Mutations in a nanobody modelled against a Mesonia Hpt domain-containing protein

A phenylalanine on a helix of the target, an Hpt domain-containing protein from Mesonia, marked the binding site. It belonged to a largely helical, hydrophobic patch bordered by acidic side chains. All structures and changes in binding described here came from computational prediction, not from experiment.

Target sequence: MKLYNLDDVREMAAGDSDFIKEIVHAFLEEVPIDITQLYEAVQNENKPMVYAIAHKVKPNLQLFGLGLSHEIKQLEGWGKEQESYREDEILAIARRVKDTVLMATEALHKELD

Starting nanobody sequence: QVQLVESGGGLVQAGGSLRLSCAASRRSVSSFVNAWFRQAPGKEREFVAKIGGPGGKTTYGDSVKGRFTISRDKGKNTVYLQMDSLKPEDTAVYYCAARSLLAWTSGSTEFQYWGQGTQVTVSS

Predicted starting complex, target first:
């Protein structure tokens, strides 16, 4: 099972291998921090922050093929108060996103070695 | 979060040259589109130059094209603005700015990170 997919990054870069590495490096520097802050915002019931971070990170997760489109939309919906979830449900969704991103991050880091 | 610190501003006579530096810390300059902006008193902030993205492309504002050169040194993690043939109208506070490549790939045009600015004064 693939943790990520770089096909969209490669297409955007049009064969510029240095640019691919720059985008990957930016992902590794930013997205794990964003995802950790997203999880903390869910824990704190800071819904405006949950929406802001989920909305920001959604295209990054899609670009890297992480397969988290459904989960991130659930977090967005909860954050802008358009969807209701029990506390244990939304925490489990946030945990799944965080764990998946962090696993993908570790694997993706090897692309730069 | 990237931190940006400008240096190299000062007073220079018209026709002279000056090189501004923007030292970045906590993050590599290569993960960003880097830019210089300037603002004279009572005027709106003006785009000067940017570097980054596919091929390390550089772009310049019309008022500085041919006179200013943006560059960066990944080893020193520093962005430069070489300013030649300076004119009194180049007098301004110059700001270094950065936009994450991830923000760029998502279609953002906003620069998220800014330095404190450095004053450039060109006398006749």
């Amino acid at each position: 099972m693939k943790l990520y997919n770089l096909d969209d990054v490669r297409e955007m870069a049009a064969g510029d291998s240095d640019f691919i590495k720059e985008i990957v490096h930016a992902f590794l520097e930013e997205v794990p921090i964003d995802i950790t802050q997203l999880y903390e915002a869910v824990q704190n019931e800071n819904k405006p922050m949950v929406y802001a971070i989920a909305h920001k990170v959604k295209p990054n997760l899609q670009l890297f093929g992480l397969g988290l489109s459904h989960e991130i939309k659930q977090l967005e919906g909860w954050g802008k108060e358009q969807e209701s979830y029990r506390e244990d449900e939304i925490l489990a969704i946030a945990r799944r996103v965080k764990d998946t991103v962090l696993m993908a991050t570790e694997a993706l880091h090897k692309e730069l070695d | 979060q990237v931190q940006l610190v400008e240096s190299g501003g000062g007073l220079v006579q018209a026709g002279g040259s000056l090189r501004l530096s923007c030292a970045a810390s906590r993050r590599s300059v290569s993960s960003f589109v880097n830019a210089w902006f300037r603002q004279a008193p009572g005027k709106e902030r003006e785009f000067v130059a940017k570097i980054g993205g596919p091929g390390g492309k550089t772009t310049y504002g019309d008022s500085v094209k041919g006179r200013f050169t943006i560059s960066r040194d990944k080893g020193k993690n520093t962005v430069y603005l070489q300013m030649d043939s300076l004119k009194p109208e180049d007098t301004a506070v110059y700001y270094c700015a950065a936009r994450s490549l991830l923000a760029w790939t998502s279609g953002s045009t906003e620069f998220q990170y800014w330095g404190q600015g450095t004053q450039v004064t060109v006398s006749s």

Residues were numbered sequentially along each chain, not by an antibody scheme. In the starting complex, the target phenylalanine, F19, was surrounded by binder P54 from CDR2 and L101 and W104 from CDR3. Also in CDR3, L102 lay against target A26, F27, E30 and N60, and T105 against M12, I23 and L63. At the acidic border, binder R27 formed salt bridges with E29 and E30, framework K74 paired with E22, and the backbone of binder G55 hydrogen-bonded to D16. Each mutant was made from and compared with the incumbent, the best design up to that point.

(1) G53D/S100Y ranked far worse than the starting design. Binder G53 in CDR2 had grazed target F19, and S100 in CDR3 had hydrogen-bonded to target E30. The mutant could not be placed reliably. A carboxylate near F19 or a bulky ring near E30 could each have been responsible.

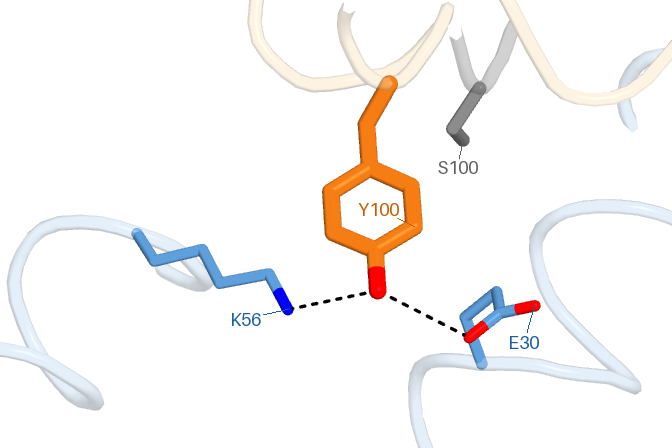
S100Y beside target E30 and K56, with the old side chain gray, the new one orange and target residues blue, as in all close-ups. In every panel, a dashed line is a polar contact in that particular model; the text follows the consensus of the predictions, so the two can differ.

(2) A103L was disfavored by the calculation. Neither alanine nor leucine at this CDR3 position made persistent contact with the target. Binder L101 gained a contact with target I23, so the contacts did not explain the decline.

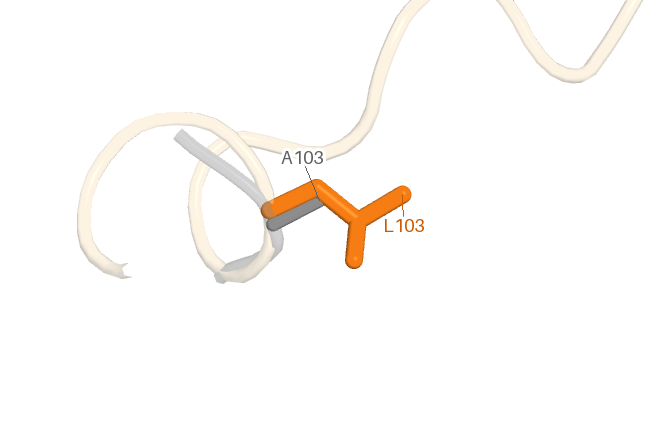
A103L, with no target residue close enough to be drawn.

(3) S30N/L102H/W104F was predicted to destabilize the complex greatly. Binder S30 in CDR1 had rested on target E22, W104 on M12 and F19, and L102 in the site around F27. No dependable pose emerged. Polar histidine plausibly suited that site poorly, although its effect was not isolated.

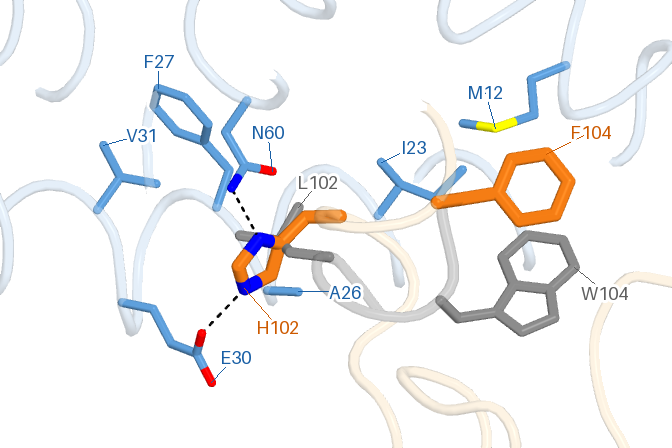
L102H and W104F with target M12, I23, A26, F27, E30 and N60.

(4) T58R left predicted binding essentially unchanged. Neither threonine nor arginine at this CDR2 position engaged the target, suggesting that added positive charge did little without an acidic partner in reach. The starting design remained the incumbent.

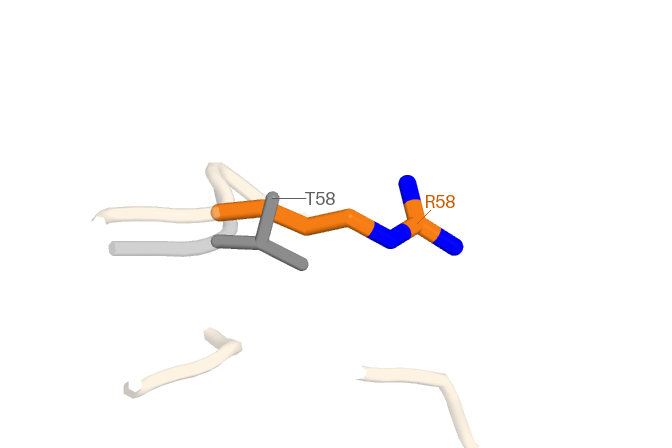
T58R, with no target residue near enough to show.

(5) R27K/S106F gave much weaker predicted binding. In CDR1, K27 touched target E29 and hydrogen-bonded to its backbone, but lacked arginine's salt bridges to E29 and E30. In CDR3, F106 lost serine's contact with target P59. A new backbone hydrogen bond from binder S28 to E29 and a salt bridge from binder R72 to E22 did not compensate. Arginine's broad guanidinium group may have spanned the adjacent glutamates better than lysine could.

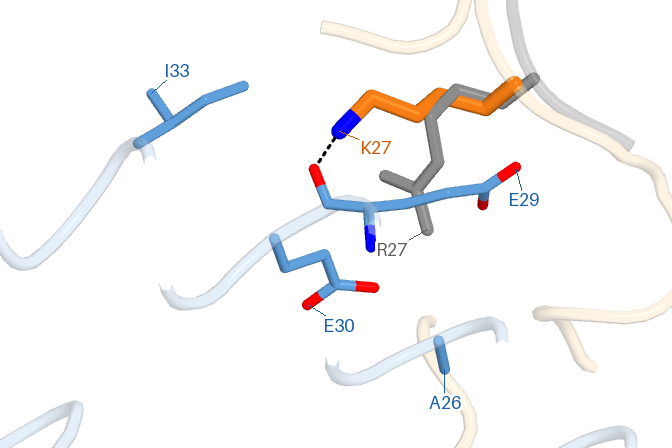
R27K with target A26, E29, E30 and I33.

(6) S28G/G53A/P54K was strongly disfavored. Binder S28 in CDR1 had only brushed target H25 and E29, while P54 had leaned on F19 with G53 alongside. The mutant's placement was uncertain. Exchanging a rigid, nonpolar ring for flexible, charged lysine may have spoiled the fit at F19.

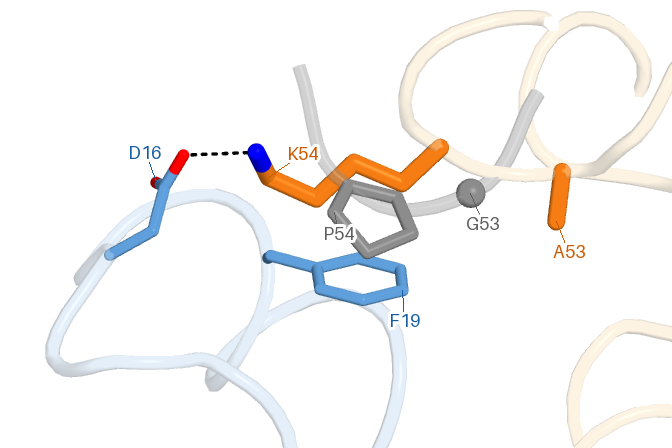
P54K and G53A near target D16 and F19.

(7) R27K/S28T/G53L ranked far below the incumbent. It removed the arginine that paired with target E29 and E30 and enlarged small binder residues at the margin of the interface. Without a trustworthy pose, lost salt bridges and crowding near F19 both remained possible causes.

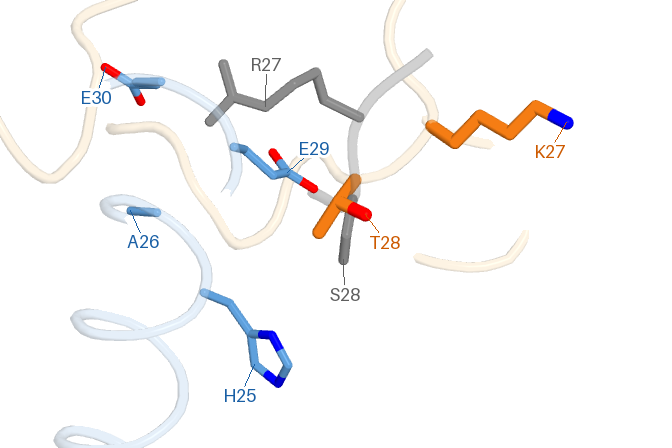
R27K and S28T with target H25, A26, E29 and E30.

(8) W104V ranked about level with the incumbent and was not retained. Valine gave up tryptophan's contacts with target M12 and F19, but binder L101 and L102 both reached I23, and T105 hydrogen-bonded to target N60. These gains may have offset the loss, and the large ring appeared dispensable.

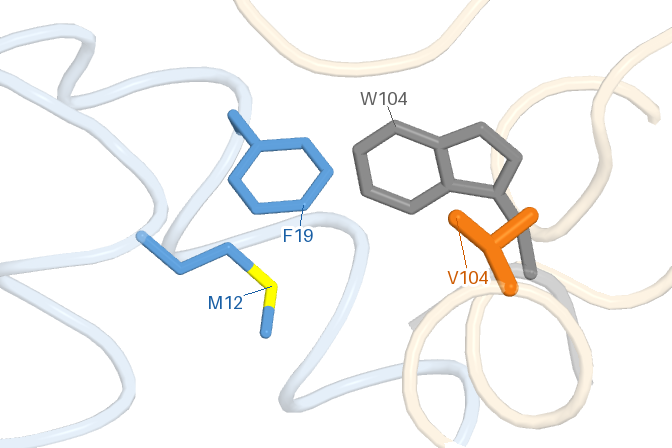
W104V with target M12 and F19.

(9) W104L/T105V/S108N was favored by the calculation and became the incumbent. L104 kept contact with target F19 but not M12. V105 retained target M12 and L63 and exchanged I23 for P59, while binder L101 and L102 picked up I23. Position 108, also in CDR3, stayed off the interface. Valine has a methyl in place of threonine's hydroxyl, which plausibly suited this nonpolar surface, but no single mutation could be credited.

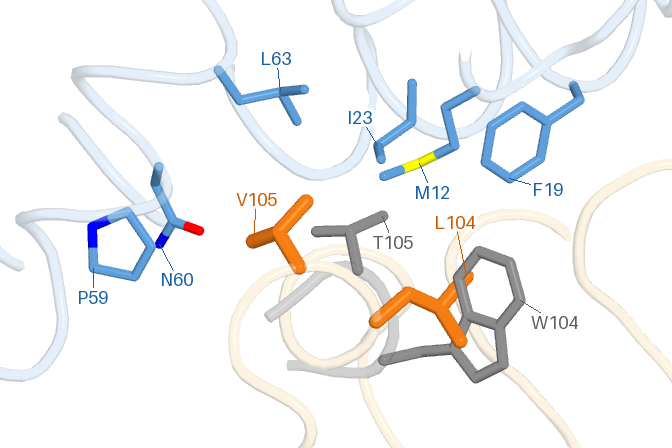
T105V and W104L with target M12, F19, I23, P59, N60 and L63.

(10) R27N/S31K/L102Y was expected to hurt binding severely. In the incumbent, R27 had paired with target E29 and E30, S31 in CDR1 had sat against A26, and L102 had fitted among I23, A26, F27, E30 and N60. The mutant had no convincing pose. Lost charge pairing or excess bulk could have accounted for this.

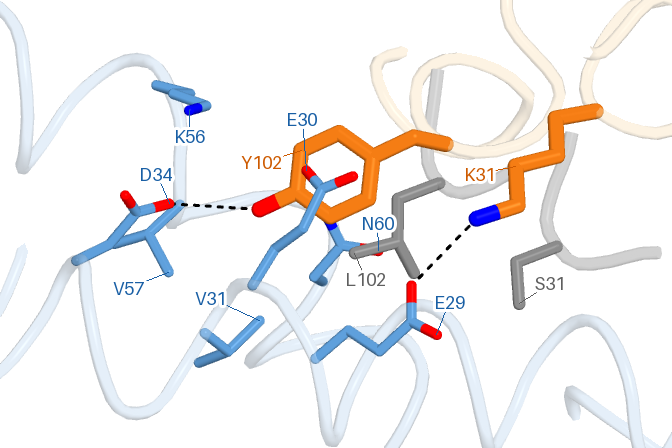
L102Y and S31K with target E29, E30, V31, D34, K56 and N60.

(11) R27Y/S30K/P54D ranked far worse. Binder P54 had contacted target M12 and F19, a poor environment for aspartate, and tyrosine could not reproduce the R27 salt bridges. K30 might in principle have paired with serine's neighbor, target E22, but the complex was too uncertain to tell.

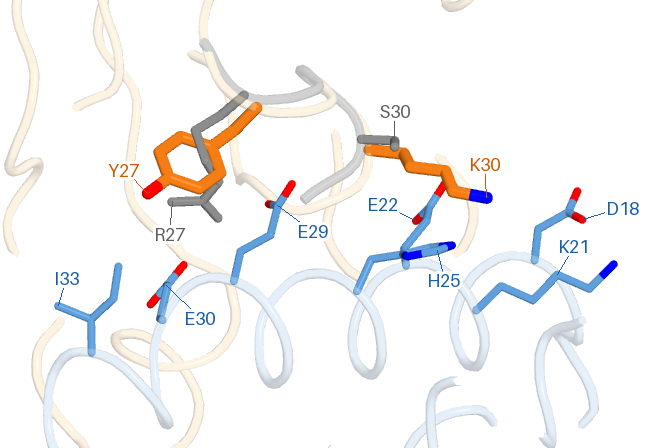
R27Y and S30K laid onto the earlier design's pose, near target residues including E22, H25, E29 and E30.

(12) A103L was predicted to stabilize the complex and was carried forward. Position 103 made no lasting target contact before or after, so the contacts offered no explanation. The same mutation had been disfavored in mutant 2, suggesting that its effect depended on the neighboring W104L/T105V/S108N mutations, perhaps through the shape of CDR3.

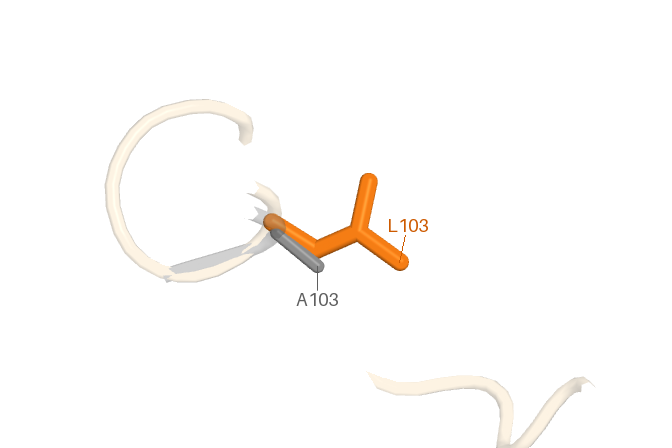
A103L, with no target residue within drawing distance.

(13) G53K/P54Y/L102W made predicted binding much weaker. Binder G53 had skirted target D16 and F19, P54 had met M12, A13 and F19, and L102 had filled its site by F27. All the replacements were larger, so crowding was a reasonable inference, though no reliable pose was available to support it.

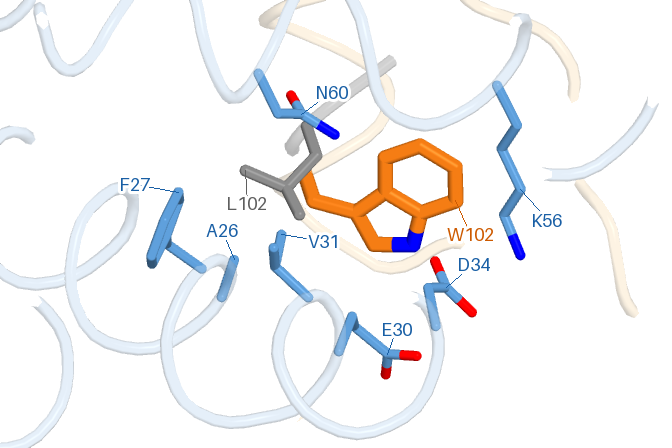
L102W with target A26, F27, E30, V31, D34, K56 and N60.

(14) G56D/F111Y ranked better and became the incumbent. In CDR2, D56 made only glancing contact with target D16, as glycine had, and CDR3 position 111 made no steady contact with either ring. The contacts did not account for the gain.

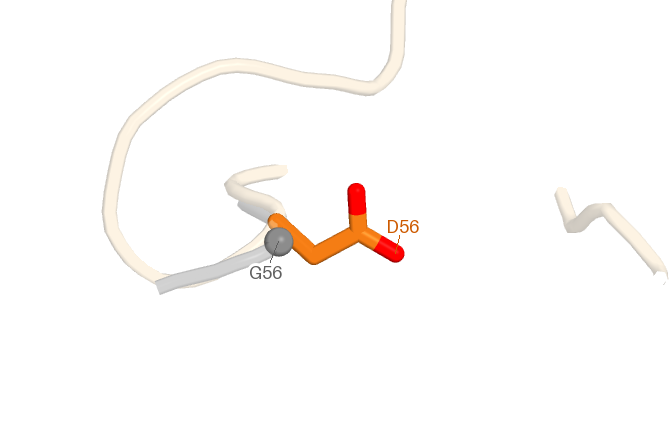
G56D, with no target residue close enough to appear.

(15) R27F/L104I was heavily disfavored. Phenylalanine offered no charge for target E29 and E30, while isoleucine shifted the branch point of a side chain that had lain against M12 and F19. The binder could not be positioned with confidence. Loss of arginine fitted the earlier results at position 27, but L104I could also have contributed.

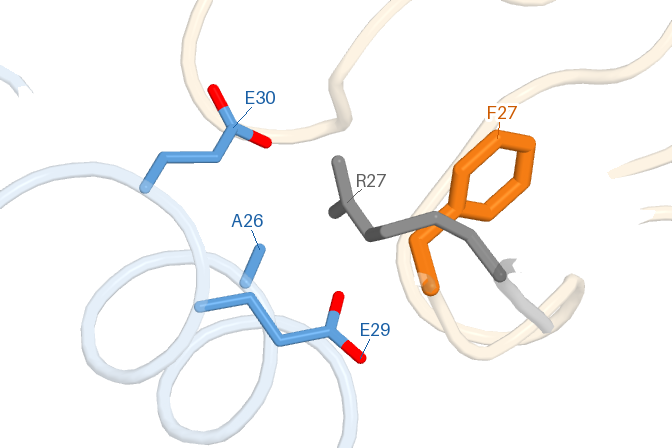
R27F with target A26, E29 and E30.

(16) F32L/P54G/V105L was predicted to destabilize the complex markedly. CDR1 position 32 remained out of contact. G54 only grazed target F19 and E22, whereas proline had pressed against A13 and F19, and L105 kept M12 and L63 but lost P59. Binder S30 and K74 also lost target E22, and G55 its hydrogen bond to D16, although the S28 backbone gained one to E29. Glycine may have loosened CDR2 and disturbed its surroundings.

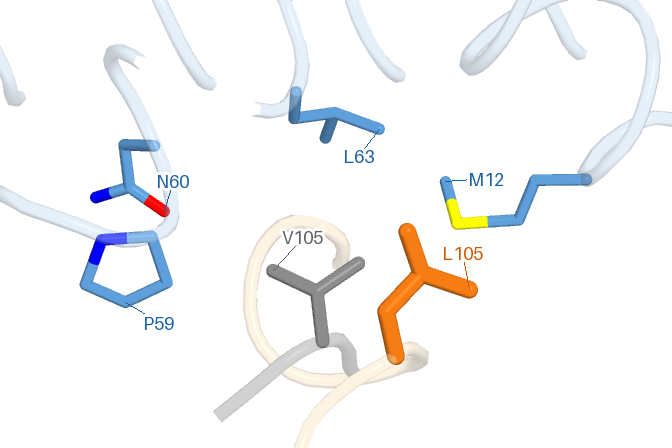
V105L with target M12, P59, N60 and L63.

(17) P54S/D56G/V105L ranked far worse. S54 kept target F19 and hydrogen-bonded to D16 but lost A13, and G56 no longer brushed D16. L105 again lost target P59, while binder L101 and L102 lost I23. Leucine may have been too long for position 105, but here, as in mutant 16, P54 was also replaced.

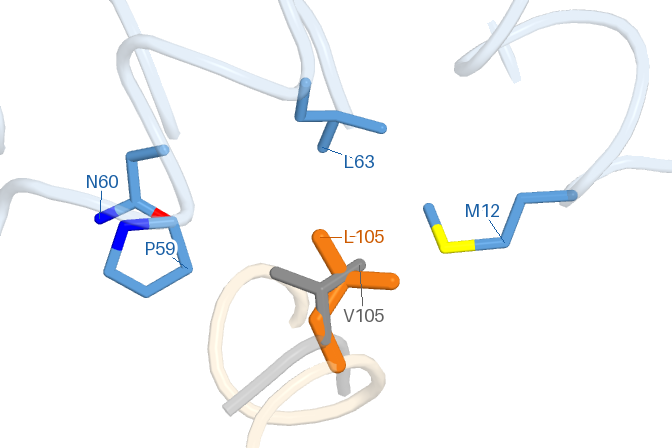
V105L beside target M12, P59, N60 and L63.

(18) L101F gave much weaker predicted binding. Phenylalanine retained target F19 and E22 but not I23. Binder L102 also lost I23, and L104 lost M12. Binder P54 gained target D16, while D56 came close to the like-charged target E22. This single mutation suggested that a larger, flat ring displaced the neighboring side chains, and that hydrophobicity alone was insufficient.

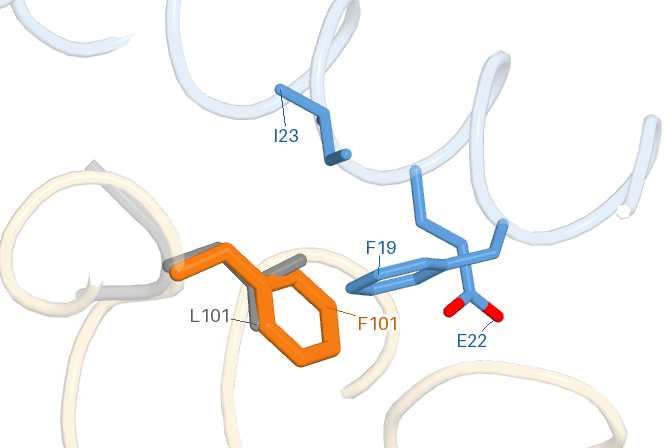
L101F with target F19, E22 and I23.

(19) R27H/S31I was expected to hurt binding greatly. H27 touched and hydrogen-bonded to target E29 but formed no salt bridges, consistent with histidine being mostly neutral. I31 lay against target H25, A26 and E29 without serine's hydrogen bond to E29. Binder P54 lost A13 and L104 lost M12. The added nonpolar contact apparently did not repay these losses.

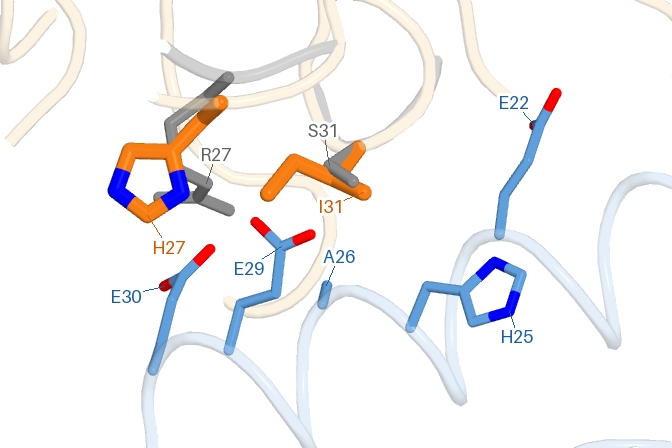
S31I and R27H with target E22, H25, A26, E29 and E30.

The best design overall was mutant 14, which carried G56D/A103L/W104L/T105V/S108N/F111Y. It ranked far better than the starting design, and its interface was predicted with confidence.

Final nanobody sequence: QVQLVESGGGLVQAGGSLRLSCAASRRSVSSFVNAWFRQAPGKEREFVAKIGGPGDKTTYGDSVKGRFTISRDKGKNTVYLQMDSLKPEDTAVYYCAARSLLLLVSGNTEYQYWGQGTQVTVSS

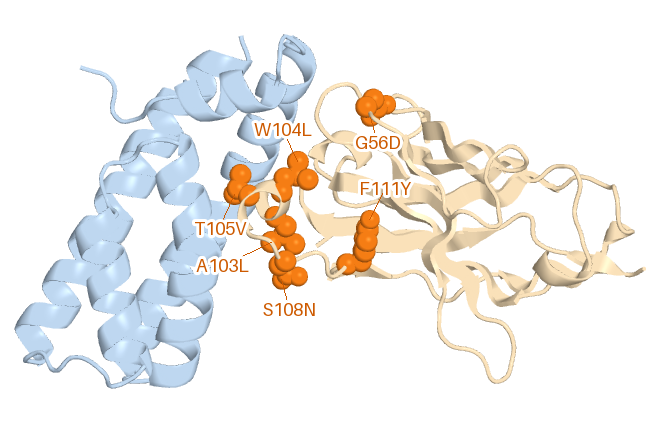
The final complex, with the target pale blue, the binder pale orange and side chains that differ from the start as orange spheres.

The predictions favored a binder that covered the target's hydrophobic patch with aliphatic CDR3 side chains of moderate size: L101 at F19 and I23, L102 at I23, A26 and F27, L104 at M12 and F19, and V105 at M12, P59 and L63. The compact ring of binder P54 completed the cover at A13 and F19. The acidic border was met by positive charges and hydrogen-bond donors: binder R27 at E29 and E30, K74 at E22, S31 at E29, S100 at E30 and the G55 backbone at D16.

The clearest substitution to avoid was phenylalanine at binder position 101. Replacing R27 or P54, enlarging G53, putting an aromatic ring at 102 or lengthening V105 was also consistently disfavored, although only tested alongside other mutations. Positions with little or no target contact still mattered, and leucine at 103 was favored only once the surrounding loop had changed.